User: Which surface of the cold shock-like protein CspD, from Alcanivoracaceae, does this nanobody cover?

Target: MATGTVKWFNNAKGYGFVRPDEGGDDLFVHYSYIQEKGYKTLYTGQSVEYELLEASKGYHAVNLKPGAVPTTRRHRTGRRREREKSALST

Starting binder: EVQLVESGGGLVQPGGSLTLSCAASGSISGDHVPAWYRQAPGKKRELVAAIFSDGDPEYADSVKGRFTISRDNAKNSVYLQMNSLRAEDTAVYYCAVYPIRDPLSDHWGQGTLVTVSS

Modelled complex:
Amino acid sequence: MATGTVKWFNNAKGYGFVRPDEGGDDLFVHYSYIQEKGYKTLYTGQSVEYELLEASKGYHAVNLKPGAVPTTRRHRTGRRREREKSALST
Amino acid sequence: EVQLVESGGGLVQPGGSLTLSCAASGSISGDHVPAWYRQAPGKKRELVAAIFSDGDPEYADSVKGRFTISRDNAKNSVYLQMNSLRAEDTAVYYCAVYPIRDPLSDHWGQGTLVTVSS
Repeated sequence: MATGTVKWFNNAKGYGFVRPDEGGDDLFVHYSYIQEKGYKTLYTGQSVEYELLEASKGYHAVNLKPGAVPTTRRHRTGRRREREKSALST
Repeated sequence: EVQLVESGGGLVQPGGSLTLSCAASGSISGDHVPAWYRQAPGKKRELVAAIFSDGDPEYADSVKGRFTISRDNAKNSVYLQMNSLRAEDTAVYYCAVYPIRDPLSDHWGQGTLVTVSS
């Protein structure tokens, strides 16, 4: 198992990218790679554990286990966090 | 089988601009995720930008506000507009496309060199 940090993940489409903590190419993540029951979502800056897989020419983060949600989201006020989407929309 | 060809690289002074193009030999549609990577000398390939199937772009923090990814599905092409270039942007830039339905069959171009030098 390797570790990395989510760069971005499109929750509506179910794919995104991870930066390896120990170096290497940035990795593709498909929602089907995520080992989490129920809700499968990743957040920018979230830590993940994964298995490195070399596909055709690129690298993928498969068998992915989500870690803690980024700290910056935790120390914001609850009202601001709950309105993150509303703030972007307004 | 999709084949990708990058173009538009070259030598530019700091603060300058370049537009990279990526032409695909086959159709790239909403079932594909185009992305730009770069590889600086002695480094691994780093993701620079991607455009999701709904047209929503994302950027590495190091290029936000300076680079813009776009796609033209009618021309099977992906573009990277690079403005306010810095020496740190010197790299070989690669176009990559991920098929959502078969993501392990990703496609990559051969790269185009961008050199930012004063």

Model: It covers a face of beta strands rich in aromatic residues, including the target's Trp8, Tyr15, Phe17, Phe28, His30 and His60, plus the neighbouring loops. Numbering is sequential along each chain, with no antibody scheme. All structures and binding outcomes here are computed, with no measurements behind them. Each round compares a swap in the binder with the reference, the best design so far.

User: Is Pro103Gln, in CDR3, a favourable change for binding?

Model: No, it is predicted to be very unfavourable. Proline rests against the target's Phe28 and His30, whereas the glutamine variant has no reliable placement. A flexible, polar side chain may lose both the ring packing and proline's restraint on the loop.

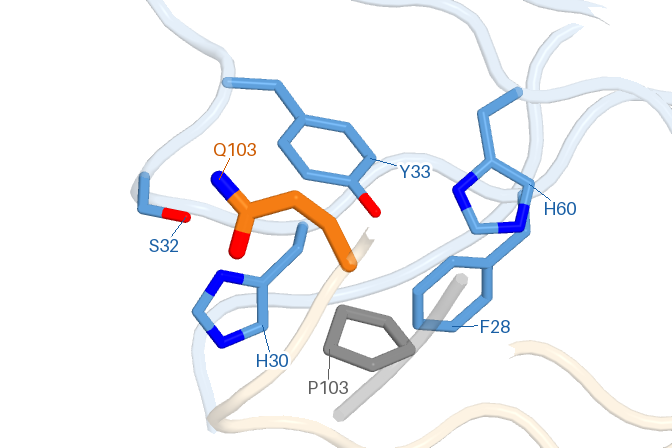
Pro103Gln, with the old side chain gray, the new one orange, and target residues including Phe28 and His30 blue. Dashes in these pictures mark polar contacts in a single prediction; the text follows the consensus of the predictions, so the two can differ.

User: Does Tyr98Leu, also in CDR3, disrupt association?

Model: Yes, predicted association is badly disrupted. Tyrosine lies against the target's Phe17, Phe28 and His60, and with leucine no convincing complex emerges. Leucine is probably too small to span that aromatic patch.

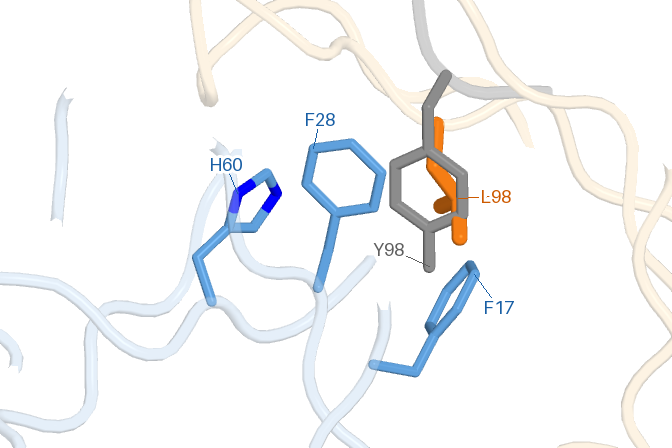
Tyr98Leu overlaid on the earlier pose, beside target Phe17, Phe28 and His60.

User: Is Glu58Asn, in CDR2, bad news for binding?

Model: Yes, predicted binding suffers greatly. Glutamate lies along the target's Trp8, which the shorter, uncharged asparagine may struggle to cover. The variant's position is too uncertain to confirm that.

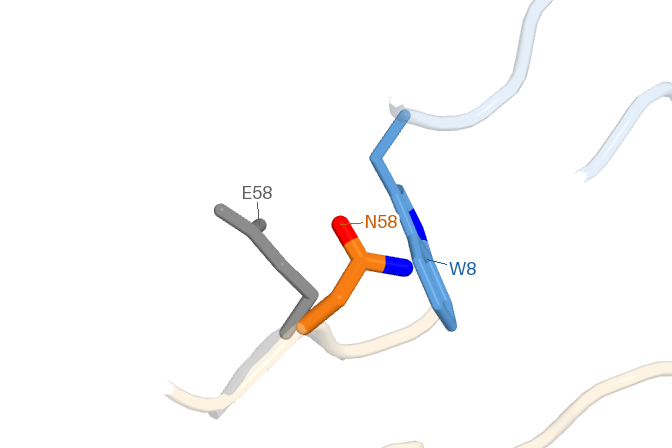
Glu58Asn overlaid on the earlier pose, beside target Trp8.

User: Is the Asp106Ser variant a weaker or stronger partner?

Model: Weaker, the predictions suggest. This CDR3 aspartate hydrogen-bonds to the backbone of the target's Ser56 and Gly58, which serine only grazes, presumably for lack of reach. The binder's Arg45 and Trp108 also lose contacts with that loop.

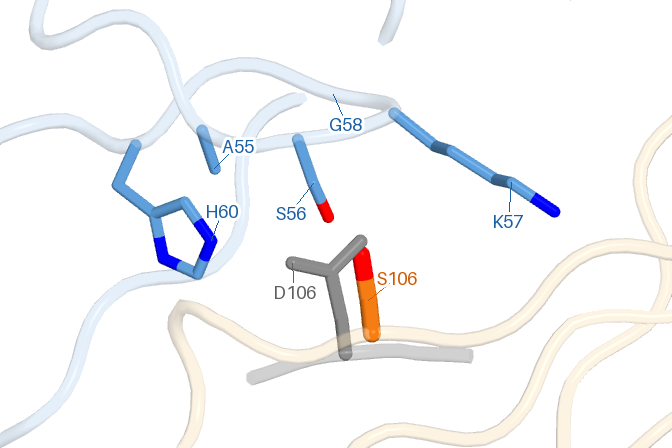
Asp106Ser beside target Ser56, Lys57 and Gly58.

User: Is binding enhanced by Ile100Tyr, in CDR3?

Model: No, it is expected to be sharply diminished. Isoleucine touches the target's Tyr15 while its backbone hydrogen-bonds to target His30. Tyrosine yields no dependable pose, perhaps because its ring is too bulky here.

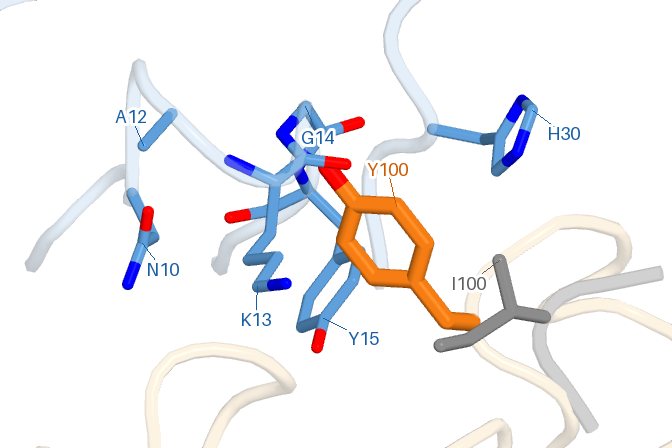
Ile100Tyr overlaid on the earlier pose, near target Lys13, Tyr15 and His30.

User: How does Tyr98Met rate as a modification?

Model: Most likely harmful, as modelled. Methionine keeps the target's Phe28 but gives up Phe17 and His60. A thin chain seems a poor substitute for a broad ring, even with a new salt bridge from binder Asp54 to target Lys13.

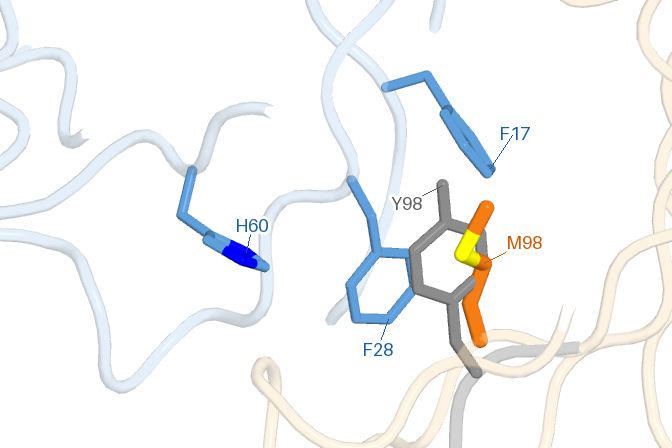
Tyr98Met beside target Phe17, Phe28 and His60.

User: Is Leu104Ile, in CDR3, a favourable change?

Model: It is predicted to be about neutral, so the starting design remains the reference. Isoleucine keeps the target's Leu53 but loses Ala55, His60 and a backbone hydrogen bond with Ser56. A similarly sized hydrophobic group against Leu53 may be enough.

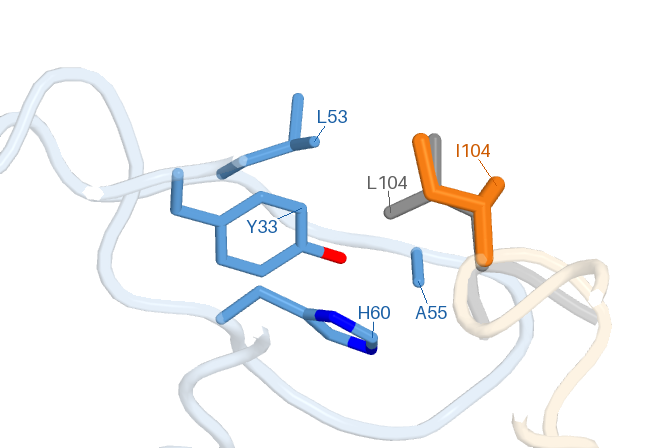
Leu104Ile beside target Leu53, Ala55 and His60.

User: Does Pro103Met disrupt association?

Model: Yes, severely, according to the prediction. Proline's fit against the target's Phe28 and His30 gives way to an unsettled pose. Methionine is hydrophobic, so that property alone apparently cannot replace the compact ring.

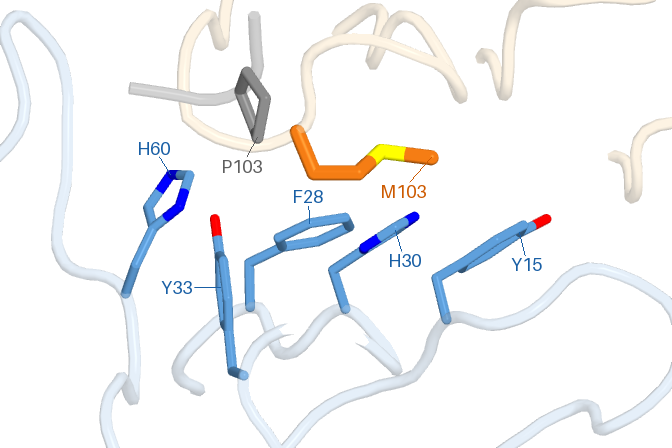
Pro103Met near target Phe28, His30 and Tyr33.

User: Is Ile100Leu bad news for binding?

Model: No, good news: predicted binding rises, and this becomes the reference. Leucine retains the packing on target Tyr15 and the backbone hydrogen bond to target His30, while binder Phe52 gains contact with target Lys13. Moving the side chain's branch may ease the fit, though the local contacts show no clear cause.

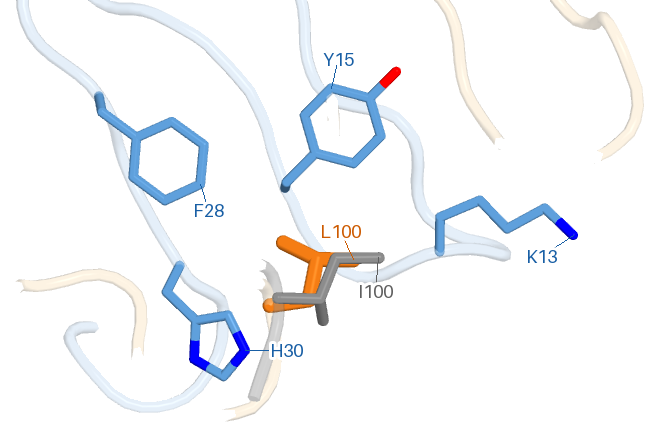
Ile100Leu near target Lys13, Tyr15 and His30.

User: Does Pro103Tyr make a weaker or stronger partner?

Model: Much weaker, by prediction. Tyrosine keeps the target's Phe28, leaves His30 and reaches its Tyr33, His60 and Val62. Meanwhile, the binder's framework residues Tyr37 and Arg45 lose contacts at target Asp25 and Asp26, suggesting that fitting the larger ring strains the interface elsewhere.

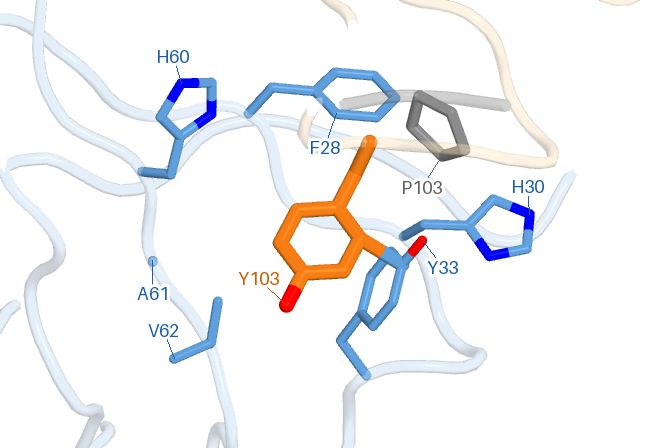
Pro103Tyr among target Phe28, Tyr33, His60 and Val62.

User: Is binding enhanced by Val33Met, in CDR1?

Model: No, computed binding is diminished. Valine touches the target's Tyr15, and methionine adds Phe17 and Phe28. Those contacts do not explain the decline, though immobilising a flexible chain may carry a cost.

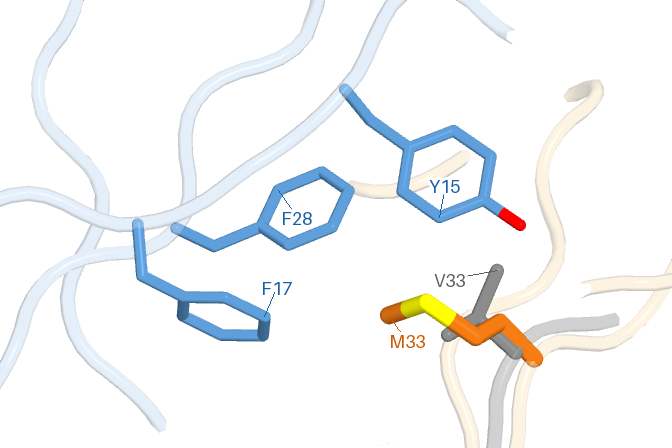
Val33Met beside target Tyr15, Phe17 and Phe28.

User: How does Pro103Gln rate now that the binder carries Leu100?

Model: Very harmful, the predictions indicate. Where proline meets the target's Phe28 and His30, glutamine again leaves the binder without a credible placement. The nearby leucine does not appear to relax the preference for proline.

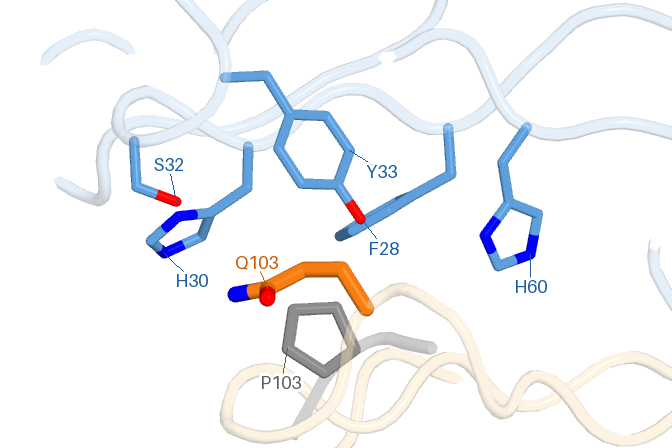
Pro103Gln near target Phe28, His30 and His60.

User: Is Asp106Tyr a favourable change?

Model: No, it is modelled as strongly unfavourable. Aspartate hydrogen-bonds to the target's Ser56 and Gly58; tyrosine bonds to the backbone of Lys57 and Gly58 and leans on Lys57 and His60. Binder Tyr98 loses its own contact with that histidine, so the new ring may displace useful packing.

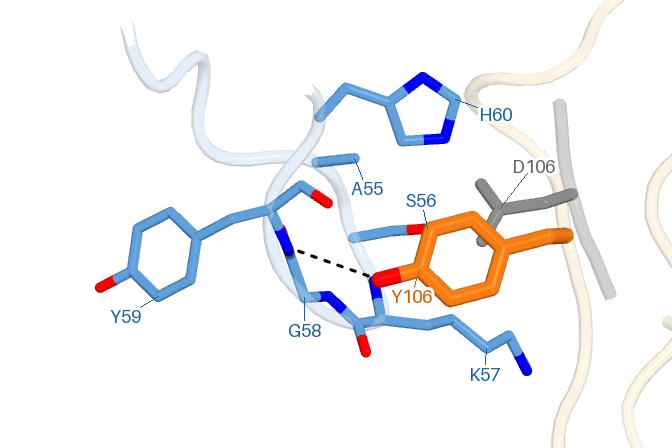
Asp106Tyr beside target Ser56, Lys57, Gly58 and His60.

User: Does Pro34Ser, in CDR1, disrupt association?

Model: No, predicted association is promoted, and Ser34 joins Leu100 in the reference. Neither proline nor serine touches the target consistently, but a salt bridge appears between binder Asp56 and target Lys13. The effect is probably indirect, with a freer backbone letting neighbouring residues settle.

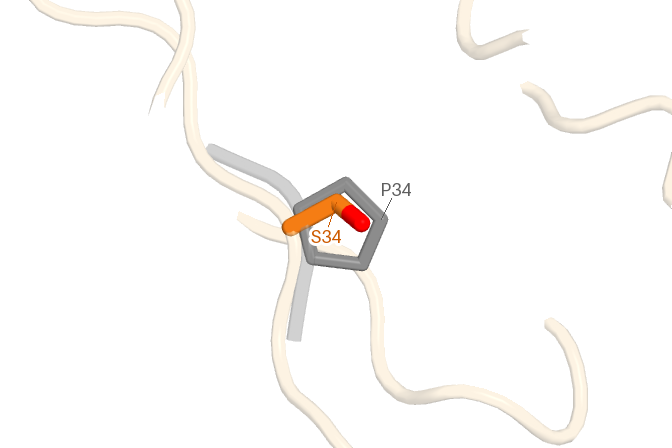
Pro34Ser, with no target residue close enough to draw.

User: Is Val33Tyr bad news for binding?

Model: No, binding is expected to rise, and the swap is carried into the reference. Like valine, tyrosine touches the target's Tyr15, but it also reaches Lys13, Phe28 and His30, hydrogen-bonding to His30 and the Lys13 backbone. Its rigid ring and hydroxyl may supply what methionine lacks, although binder Ala50 and Tyr98 lose contact with target Phe17.

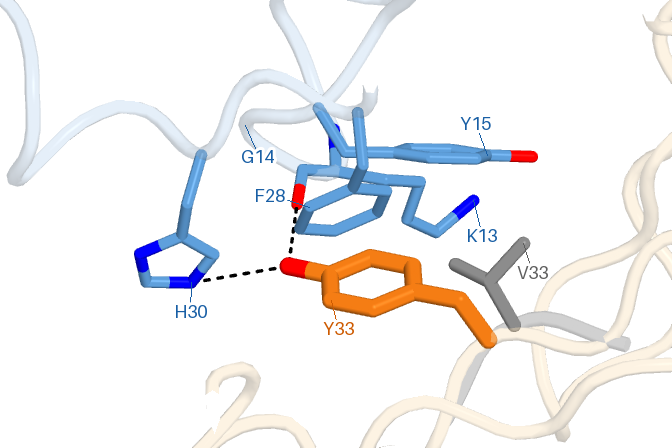
Val33Tyr among target Lys13, Tyr15, Phe28 and His30.

User: Is the Tyr98Val variant a weaker or stronger partner?

Model: Far weaker, it appears from the prediction. Tyrosine sits against the target's Phe28 and His60, while valine scarcely reaches His60. The binder shifts and its Tyr33 loses its hydrogen bonds, suggesting that the ring at 98 supports the wider arrangement.

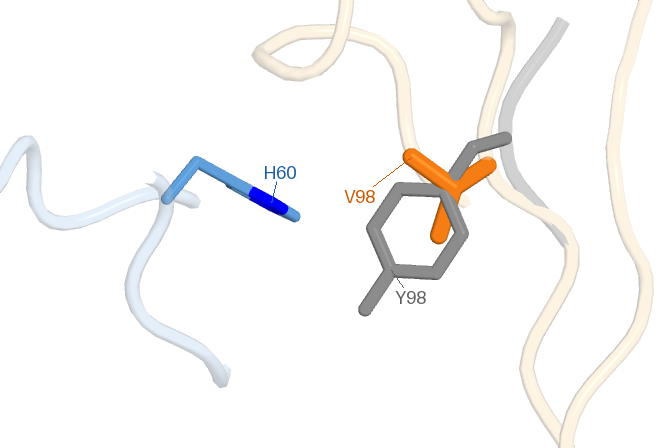
Tyr98Val near target His60, with the old binder overlaid on the new pose.

User: Is binding enhanced by Ala50Gly, in CDR2?

Model: No, modelled binding is greatly diminished. Alanine's methyl group nestles against the target's Trp8 and Tyr15, whereas glycine makes no lasting contact. Binder Tyr33 trades target Lys13 and Phe28 for Trp8 and Phe17, possibly moving toward the vacated space.

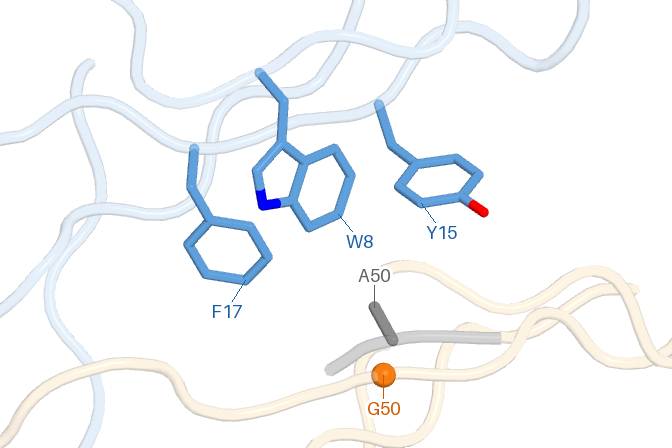
Ala50Gly beside target Trp8, Tyr15 and Phe17.

User: How does Leu104Phe rate?

Model: Most likely very harmful, as computed. Phenylalanine keeps leucine's contacts with the target's Leu53 and His60 and adds its Tyr33, Ala55, Ser56 and Val62. However, binder Pro103 loses target Tyr33, and binder Leu100 loses its hydrogen bond to target His30. The extra bulk may unseat the rest of CDR3.

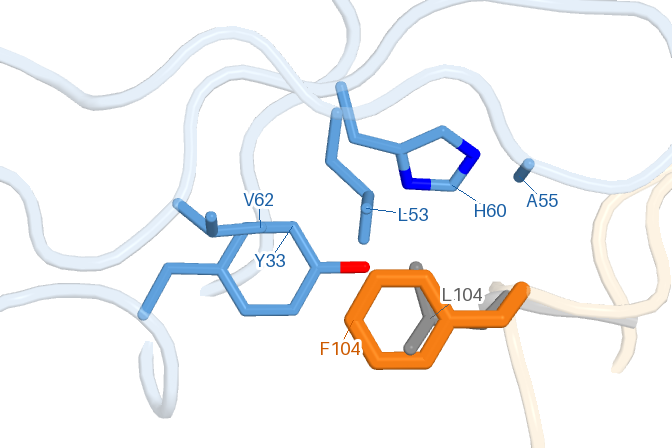
Leu104Phe among target Tyr33, Leu53, His60 and Val62.

User: Is Asp106Thr a favourable change?

Model: No, the prediction is strongly unfavourable. In this reference, aspartate hydrogen-bonds to the target's His60 and the Ser56 backbone, and threonine keeps only the histidine bond. A hydroxyl seems unable to bridge them as the carboxylate does.

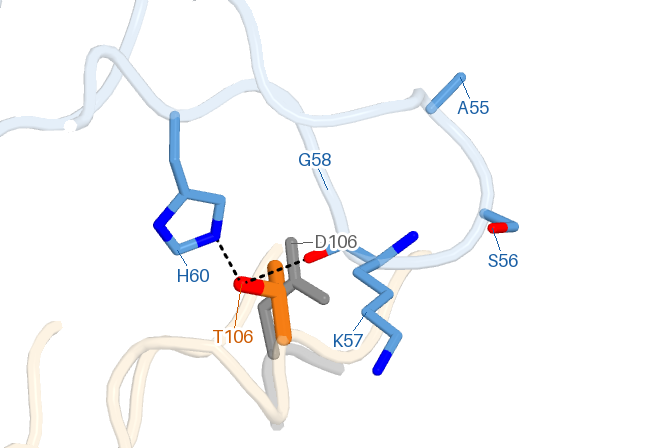
Asp106Thr beside target Ser56 and His60.

User: Which design ranks best overall?

Model: The one carrying Val33Tyr+Pro34Ser+Ile100Leu. It is predicted to bind far better than the start, with a confidently modelled interface.

Final binder: EVQLVESGGGLVQPGGSLTLSCAASGSISGDHYSAWYRQAPGKKRELVAAIFSDGDPEYADSVKGRFTISRDNAKNSVYLQMNSLRAEDTAVYYCAVYPLRDPLSDHWGQGTLVTVSS

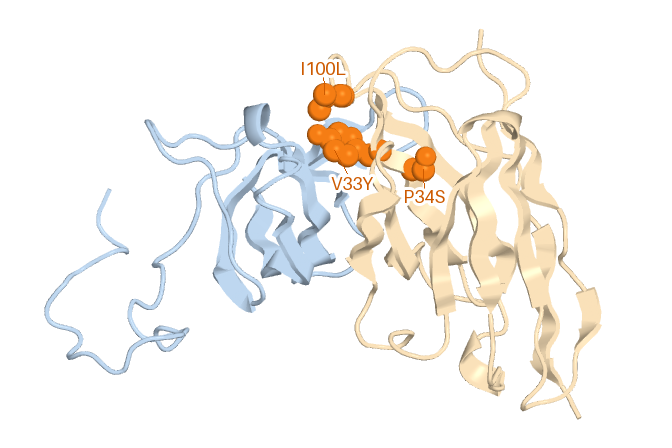
The whole final complex, target pale blue and binder pale orange, with side chains that differ from the start as orange spheres.

User: What does this target want from a binder?

Model: The predictions favour closely fitted shapes over its aromatic face. On the binder, that means tyrosine at 33 for packing and hydrogen bonds, tyrosine at 98, proline at 103, leucine at 100, alanine's methyl at 50 and glutamate at 58. Position 104 suits leucine or isoleucine, and serine is preferred to proline at 34, away from direct contact.

The target's loops meet polar partners. Binder Asp106 holds target Ser56 and nearby His60, while binder Asp54 and Asp56 pair with target Lys13. In the framework, Arg45 pairs with target Asp25 and Leu47 covers target Trp8 and Phe17, though no swap tests these framework contacts or the Lys13 salt bridges.

The predictions argue against replacing the binder's Pro103 or Asp106, shrinking positions 50, 58 or 98, placing methionine at 33, or putting aromatic rings at 100 or 104. Extra contacts from a larger side chain are no guarantee of better predicted binding.